User: What chemical problem does this site pose for an antibody?

Reply: The target is the SecDF P1 head subdomain domain-containing protein from Pelagibacterium, possibly just one domain of it. The site spans a strand and a neighbouring helix, mixing glutamates with small nonpolar patches and exposed backbone. A binder must cover those patches while accommodating the negative charge and satisfying backbone hydrogen bonds.

User: Here is the target: MRKIVFSLVLGLWASMGFATASAAETLVLDIEEAAMAVDGQTGRPVLDIRLEAGSAKTFGDLTVRHLSEVLDVVLDGKILTSPRVQSPILEGSLRITGDFSEAEVEAMAERIASGATFEVRTGTP

And the starting Fv: VH: EVQLVESGGGLVQPGGSLRLSCAASGFTISFGGMHWVRQAPGKGLEWVASIYPGYGSTSYADSVKGRFTISADTSKNTAYLQMNSLRAEDTAVYYCARLFLRSGGKARMYWGQGTLVTVSS VL: DIQMTQSPSSLSASVGDRVTITCRASQSIGNFLAWYQQKPGKAPKLLIYSASNLESGVPSRFSGSRSGTDFTLTISSLQPEDFATYYCQQNGLLSSQILTFGQGTKVEIK

Co-folded model of the target and the binder:
Amino acid sequence: MRKIVFSLVLGLWASMGFATASAAETLVLDIEEAAMAVDGQTGRPVLDIRLEAGSAKTFGDLTVRHLSEVLDVVLDGKILTSPRVQSPILEGSLRITGDFSEAEVEAMAERIASGATFEVRTGTP
Amino acid sequence: EVQLVESGGGLVQPGGSLRLSCAASGFTISFGGMHWVRQAPGKGLEWVASIYPGYGSTSYADSVKGRFTISADTSKNTAYLQMNSLRAEDTAVYYCARLFLRSGGKARMYWGQGTLVTVSS
Amino acid sequence: DIQMTQSPSSLSASVGDRVTITCRASQSIGNFLAWYQQKPGKAPKLLIYSASNLESGVPSRFSGSRSGTDFTLTISSLQPEDFATYYCQQNGLLSSQILTFGQGTKVEIK
């Protein structure tokens, strides 16, 4: 089972009925540091990402605009995971979880450090 | 700004022990890896040890394995090198270092200023 | 283990000469290579990171390049302050868990 970095859902959206439909967006994120780690609760390999300050701000703003929406996390054109935004992410830290091996997570970090584009996409596929 | 400050170097007799510290600022050492590198007088640079706290792994050069222990205290944002059973050939300037895996092909290593360890009678 | 073979071990050159120093990795390391300058009694100074990126404050006469597993540091016109020892360094990824240095190249005045 793949884990969503943004997990936990509350059923509050019905009471916020004046929100405009969000436009589809693509946001390229600059990463200050990527690292492999082991999730303490699951024991599984994960990719930890700390965004560069400018990207932390723009990503934070994007998560506010797309609250309760699916966010595709994309590395080098390939969707890694598609979590639902359950709360704003304002600190610029992401943990990419899934059914990944250590080798797969290391390859993700290597591709990031080698110039692969890391981005998030909103709206429809 | 990224800074690494080594301390704990000094004069020690053969067979003695010494603990080096690397205080980090501008980043969190629990994220990624920390490294120790040394340079003996008139010699090249030699990797000594690495720790990845978030991954839970350590590694050592063969020349120090069994005698040196790398560790980290994430609450103090500090890495350590415990050096036991010191020998004359361990005399060197010891540096700590950190690799940042940044996007855009911009991976970069930062270094401290170094601390001198002299193993002599 | 990745080995870094640096050549030459020393060279003599005159001010104004073009100097090249090479470093070969025993296996692919992508662009994860740095070049350092070290003068006697000083810590190594970063010149080039990620194979070809010039560190801030380093003169433009320094450049780095890669062809496969072969890496080159070039000084286009040697200056008096460039007489030093130069090291290449493989920036290990997490999976390697080690750092590997070339043996160094001493650049001396002719």

How are substitutions judged?

Reply: Each trial is compared with the baseline, the best design so far. All structures and outcomes are computed, and none is confirmed by experiment. Numbering is sequential along each chain, with binder residues marked VH or VL.

User: The first trial pairs VH F31S with VH G54Q. In CDR-H1, F31 lies against target E33, A34, A35, D48, I49 and R50; in CDR-H2, G54 forms a backbone hydrogen bond with target V38. How does the variant fare?

Reply: Far worse in the prediction, so the baseline stands. No reliable binding arrangement emerges. Losing the broad ring or crowding the glycine site could be responsible, but this trial cannot separate them.

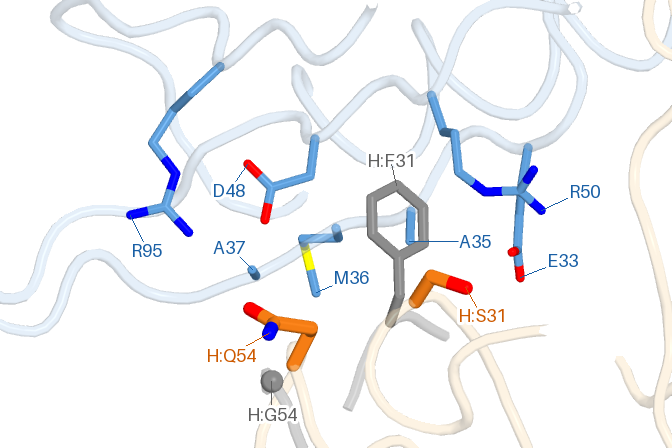
VH F31S and G54Q overlaid on the earlier pose near target E33, A35, M36 and R50, with old side chains gray, new ones orange and target residues blue. Only one of the repeated predictions is pictured each time, with dashes for its possible hydrogen bonds; the text goes by what most predictions agree on, which may be fewer bonds.

User: VH G105, in CDR-H3, only grazes target I112 through G115. Should G105Y be avoided?

Reply: No, it improves predicted binding and enters the baseline. The tyrosine rests on target S114 and G115 and hydrogen-bonds to the S114 backbone. It probably covers a helix end that glycine leaves bare.

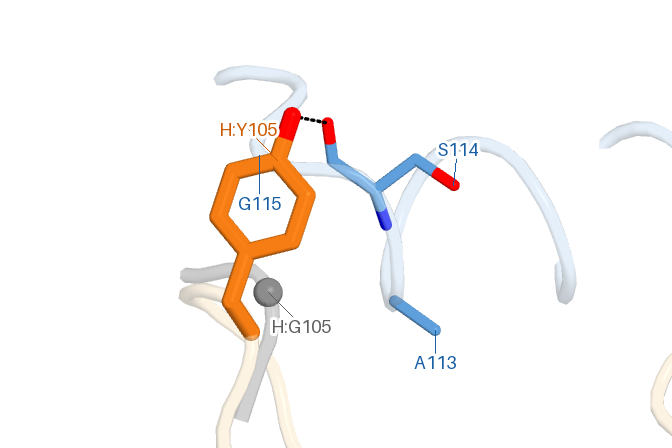
VH G105Y with target A113, S114 and G115.

User: VH G33, in CDR-H1, has no stable target contact. Does G33A gain or lose affinity?

Reply: Neither, as modelled, and it is not kept. Alanine makes no stable contact either. VH Y52 gains packing on target A35 and M36 and a hydrogen bond to the M36 backbone, but these bring no evident benefit.

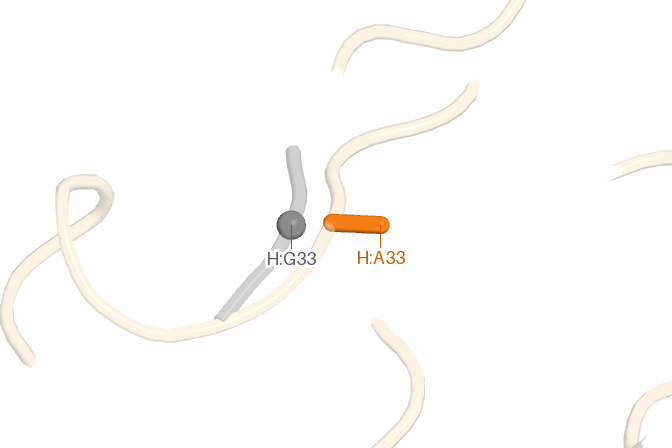
VH G33A, with no target residue close enough to draw.

User: VL S95, in CDR-L3, brushes target E106. Suppose S95L were present. Would the binder be poorer?

Reply: No, it is predicted to be better, and leucine joins the baseline. It packs against target M36, while VH L101 gains contact with target A109. A longer side chain may fill this space better than serine does.

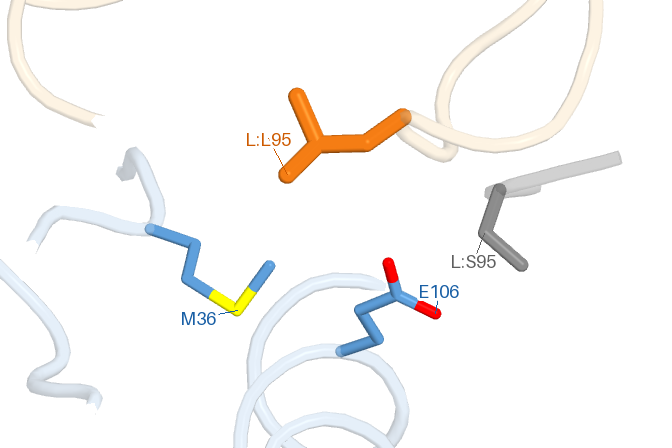
VL S95L near target M36 and E106, with the old binder overlaid on the new pose.

User: VH R98, in CDR-H3, forms a salt bridge with target E33, while VL G30, in CDR-L1, has no consistent contact. How do VH R98K and VL G30T fare together?

Reply: Better in the prediction, and both are carried forward. Lysine preserves the salt bridge, and threonine lightly touches target E110 and S114. These small contact changes do not clearly explain the gain, and neither substitution can be credited alone.

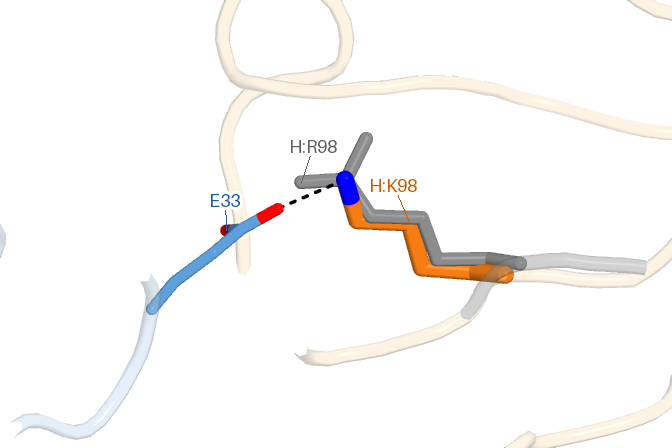
VH R98K with target E33.

User: VH F100, in CDR-H3, packs against target E33. Should F100S be avoided?

Reply: Yes, predicted binding drops sharply, so phenylalanine stays. Serine only skims target E32 and E33. The ring probably covers the nonpolar stem of the glutamate, which a short polar group cannot do.

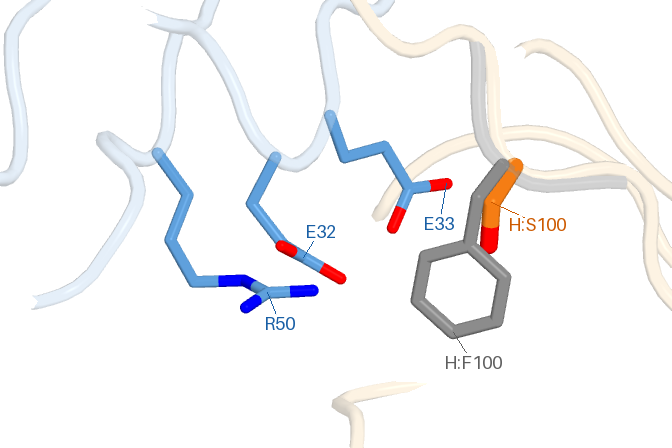
VH F100S with target E32, E33 and R50.

User: VH R102, in CDR-H3, packs on target E32 and forms a salt bridge with it; VL L95 contacts target M36. Does combining VH R102Y with VL L95G gain or lose affinity?

Reply: It loses a great deal of predicted affinity, and both are discarded. The variant has no dependable pose. Removing a charge partner and a packing side chain could each hurt, but their shares are unknown.

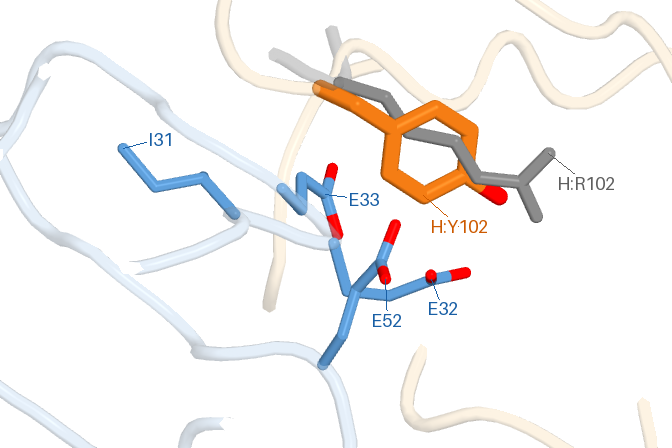
VH R102Y overlaid on the earlier pose near target I31, E32, E33 and E52.

User: VH S103, in CDR-H3, sits against target I31 and hydrogen-bonds to its backbone through both main chain and side chain. Would S103G make a poorer binder?

Reply: Yes, a much poorer one by prediction, so serine remains. Glycine has only faint contact with target I31, I112 and A113, and VH L101 loses target A109. The hydroxyl likely pins the loop in place, whereas glycine lets it loosen.

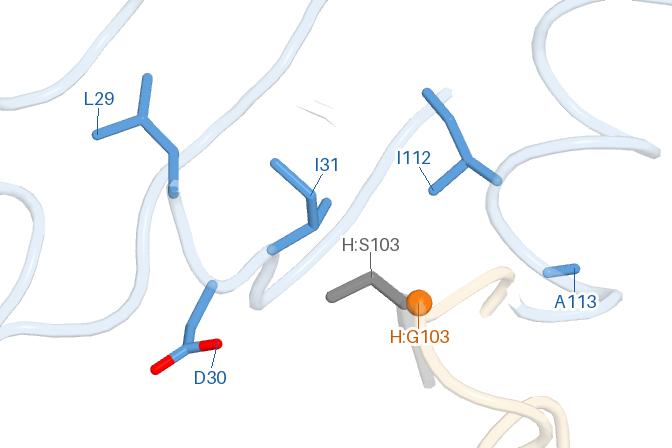
VH S103G with target L29, D30, I31, I112 and A113.

User: VL F32, in CDR-L1, rests on target A113. How does F32D fare?

Reply: Far worse as modelled, and it is dropped. Aspartate finds no lasting contact and the pose shifts. VH F31 loses target R50, and VH Y105 loses a backbone hydrogen bond with target A113. A carboxylate presumably suits neither the alanine nor the acidic helix around it.

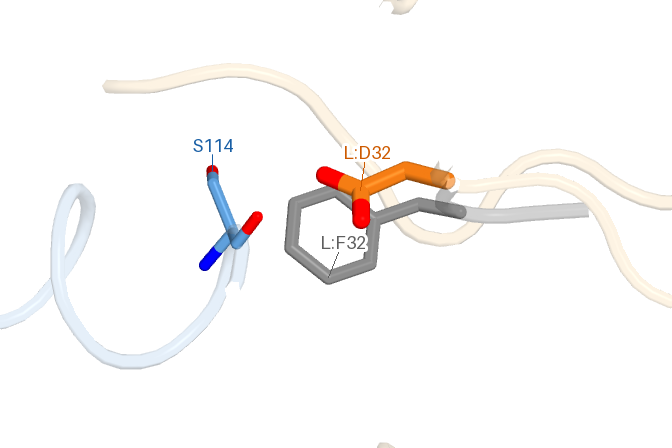
VL F32D near target S114, with the old binder overlaid on the new pose.

User: VH L99, in CDR-H3, hardly touches target E33. Should L99H be avoided?

Reply: Yes, computed binding falls steeply, and leucine stays. Histidine touches E33 just as lightly, yet the pose moves and VL L94 loses its packing on target E106. Direct contacts explain little here; leucine may support the loop's shape.

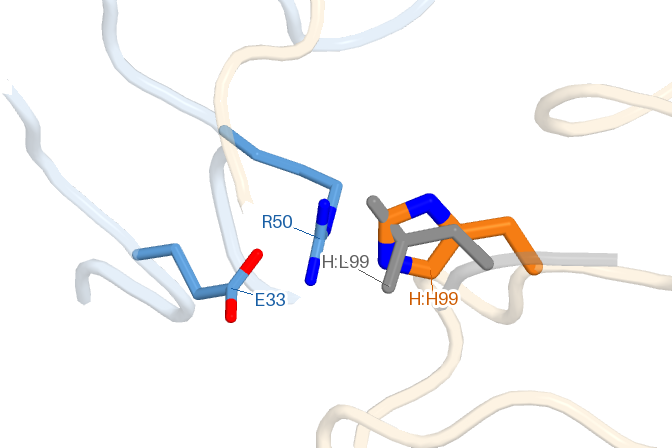
VH L99H near target E33 and R50, with the old binder overlaid on the new pose.

User: VH G32, in CDR-H1, lightly contacts target E33 and A35. Does G32D gain or lose affinity?

Reply: It loses heavily in the prediction and is not adopted. No credible pose is found. Aspartate may crowd a tight spot, repel E33 or disfavor a backbone shape that glycine allows.

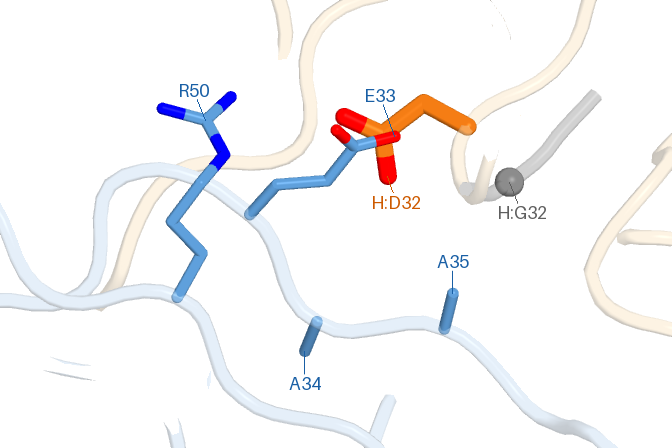
VH G32D overlaid on the earlier pose near target E33, A34, A35 and R50.

User: VL L95 packs on target M36. Suppose L95E were present. Would the binder be poorer?

Reply: No, it is predicted to be about as good, and the baseline keeps leucine. Glutamate sits near the like charge of target E106 without an evident penalty. The contacts do not explain this, though it suggests that length may matter more here than hydrophobicity.

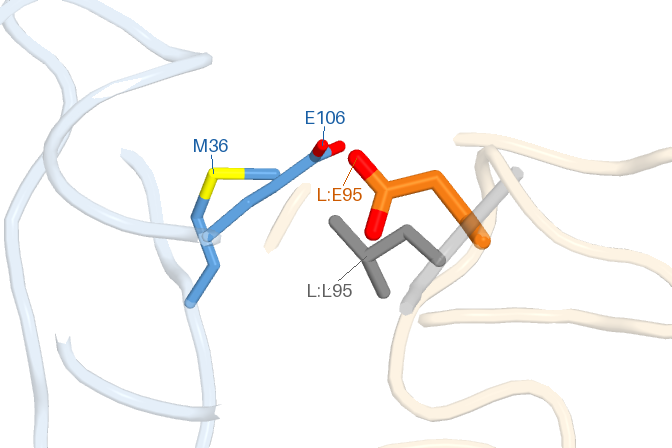
VL L95E with target M36 and E106.

User: VH Y55, in CDR-H2, lies against target M36, A37, V38 and E102, and hydrogen-bonds to E102. How does Y55L fare?

Reply: About equally in the prediction, so tyrosine is retained. Leucine still packs on M36 and A37 but gives up V38 and E102. That nonpolar contact seems sufficient, perhaps because water can replace the hydrogen bond.

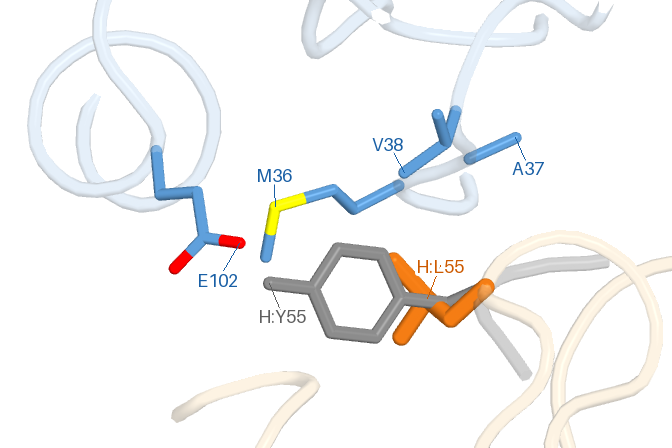
VH Y55L with target M36, A37, V38 and E102.

User: VH F31 spans target E33 to A35 and D48 to R50. Should F31G be avoided?

Reply: Yes, predicted binding is far weaker, and the baseline is unchanged. No trustworthy pose remains. Glycine probably leaves the surface across these two strands uncovered.

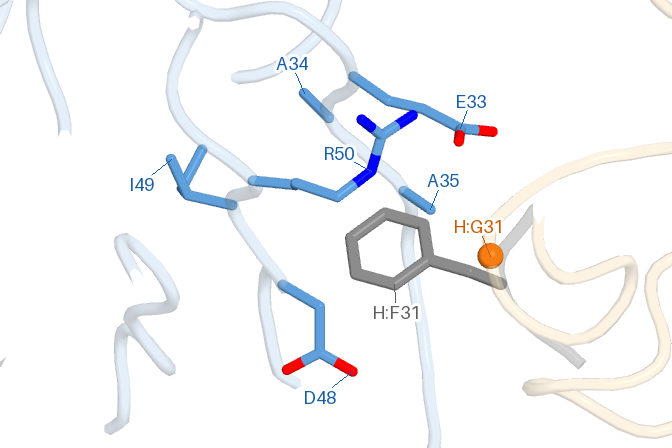
VH F31G overlaid on the earlier pose near target E33 to A35 and D48 to R50.

User: Starting from that same ring across both strands, does VH F31L gain or lose affinity?

Reply: It loses much of its predicted affinity, so phenylalanine stays. Again there is no convincing pose. Hydrophobicity alone appears insufficient, and the ring's flat breadth is probably what fits.

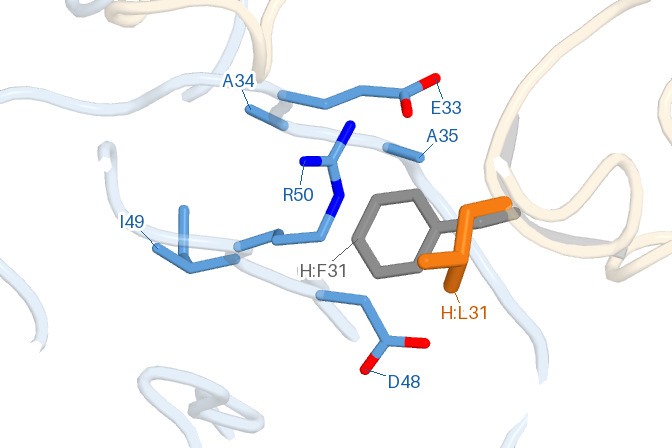
VH F31L overlaid on the earlier pose near target E33 to A35 and D48 to R50.

User: Which design is best overall?

Reply: The one carrying VH R98K, VH G105Y, VL G30T and VL S95L. It is predicted to bind far better than the start, with a confidently modelled interface.

Its sequence is: VH: EVQLVESGGGLVQPGGSLRLSCAASGFTISFGGMHWVRQAPGKGLEWVASIYPGYGSTSYADSVKGRFTISADTSKNTAYLQMNSLRAEDTAVYYCAKLFLRSGYKARMYWGQGTLVTVSS VL: DIQMTQSPSSLSASVGDRVTITCRASQSITNFLAWYQQKPGKAPKLLIYSASNLESGVPSRFSGSRSGTDFTLTISSLQPEDFATYYCQQNGLLLSQILTFGQGTKVEIK

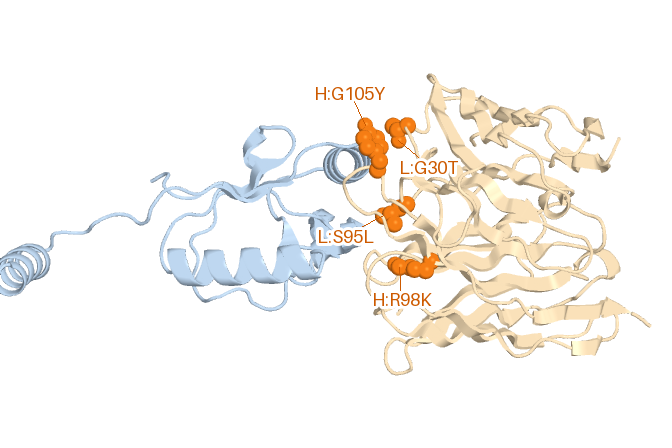
The final complex, with the target pale blue, the binder pale orange and side chains that differ from the start as orange spheres.

User: What does this target want from a binder?

Reply: The predictions favor aromatic rings at VH F31 across the two strands, VH F100 on target E33, VL F32 on target A113 and VH Y105 at the helix end. They also favor VH S103 bonding to the target I31 backbone, alongside main-chain pairing from VH G54 and L101 to target V38 and A34. Positive charges at VH K98 and R102 meet target E33 and E32, although neither is tested alone.

Near target M36 there is more freedom: VH 55 accepts tyrosine or leucine, and VL 95 accepts leucine or glutamate, with leucine preferred to serine. The predictions argue against shrinking VH F31, F100 or S103, placing aspartate at VH 32 or VL 32, and replacing VH L99 with histidine, however slight its direct contact.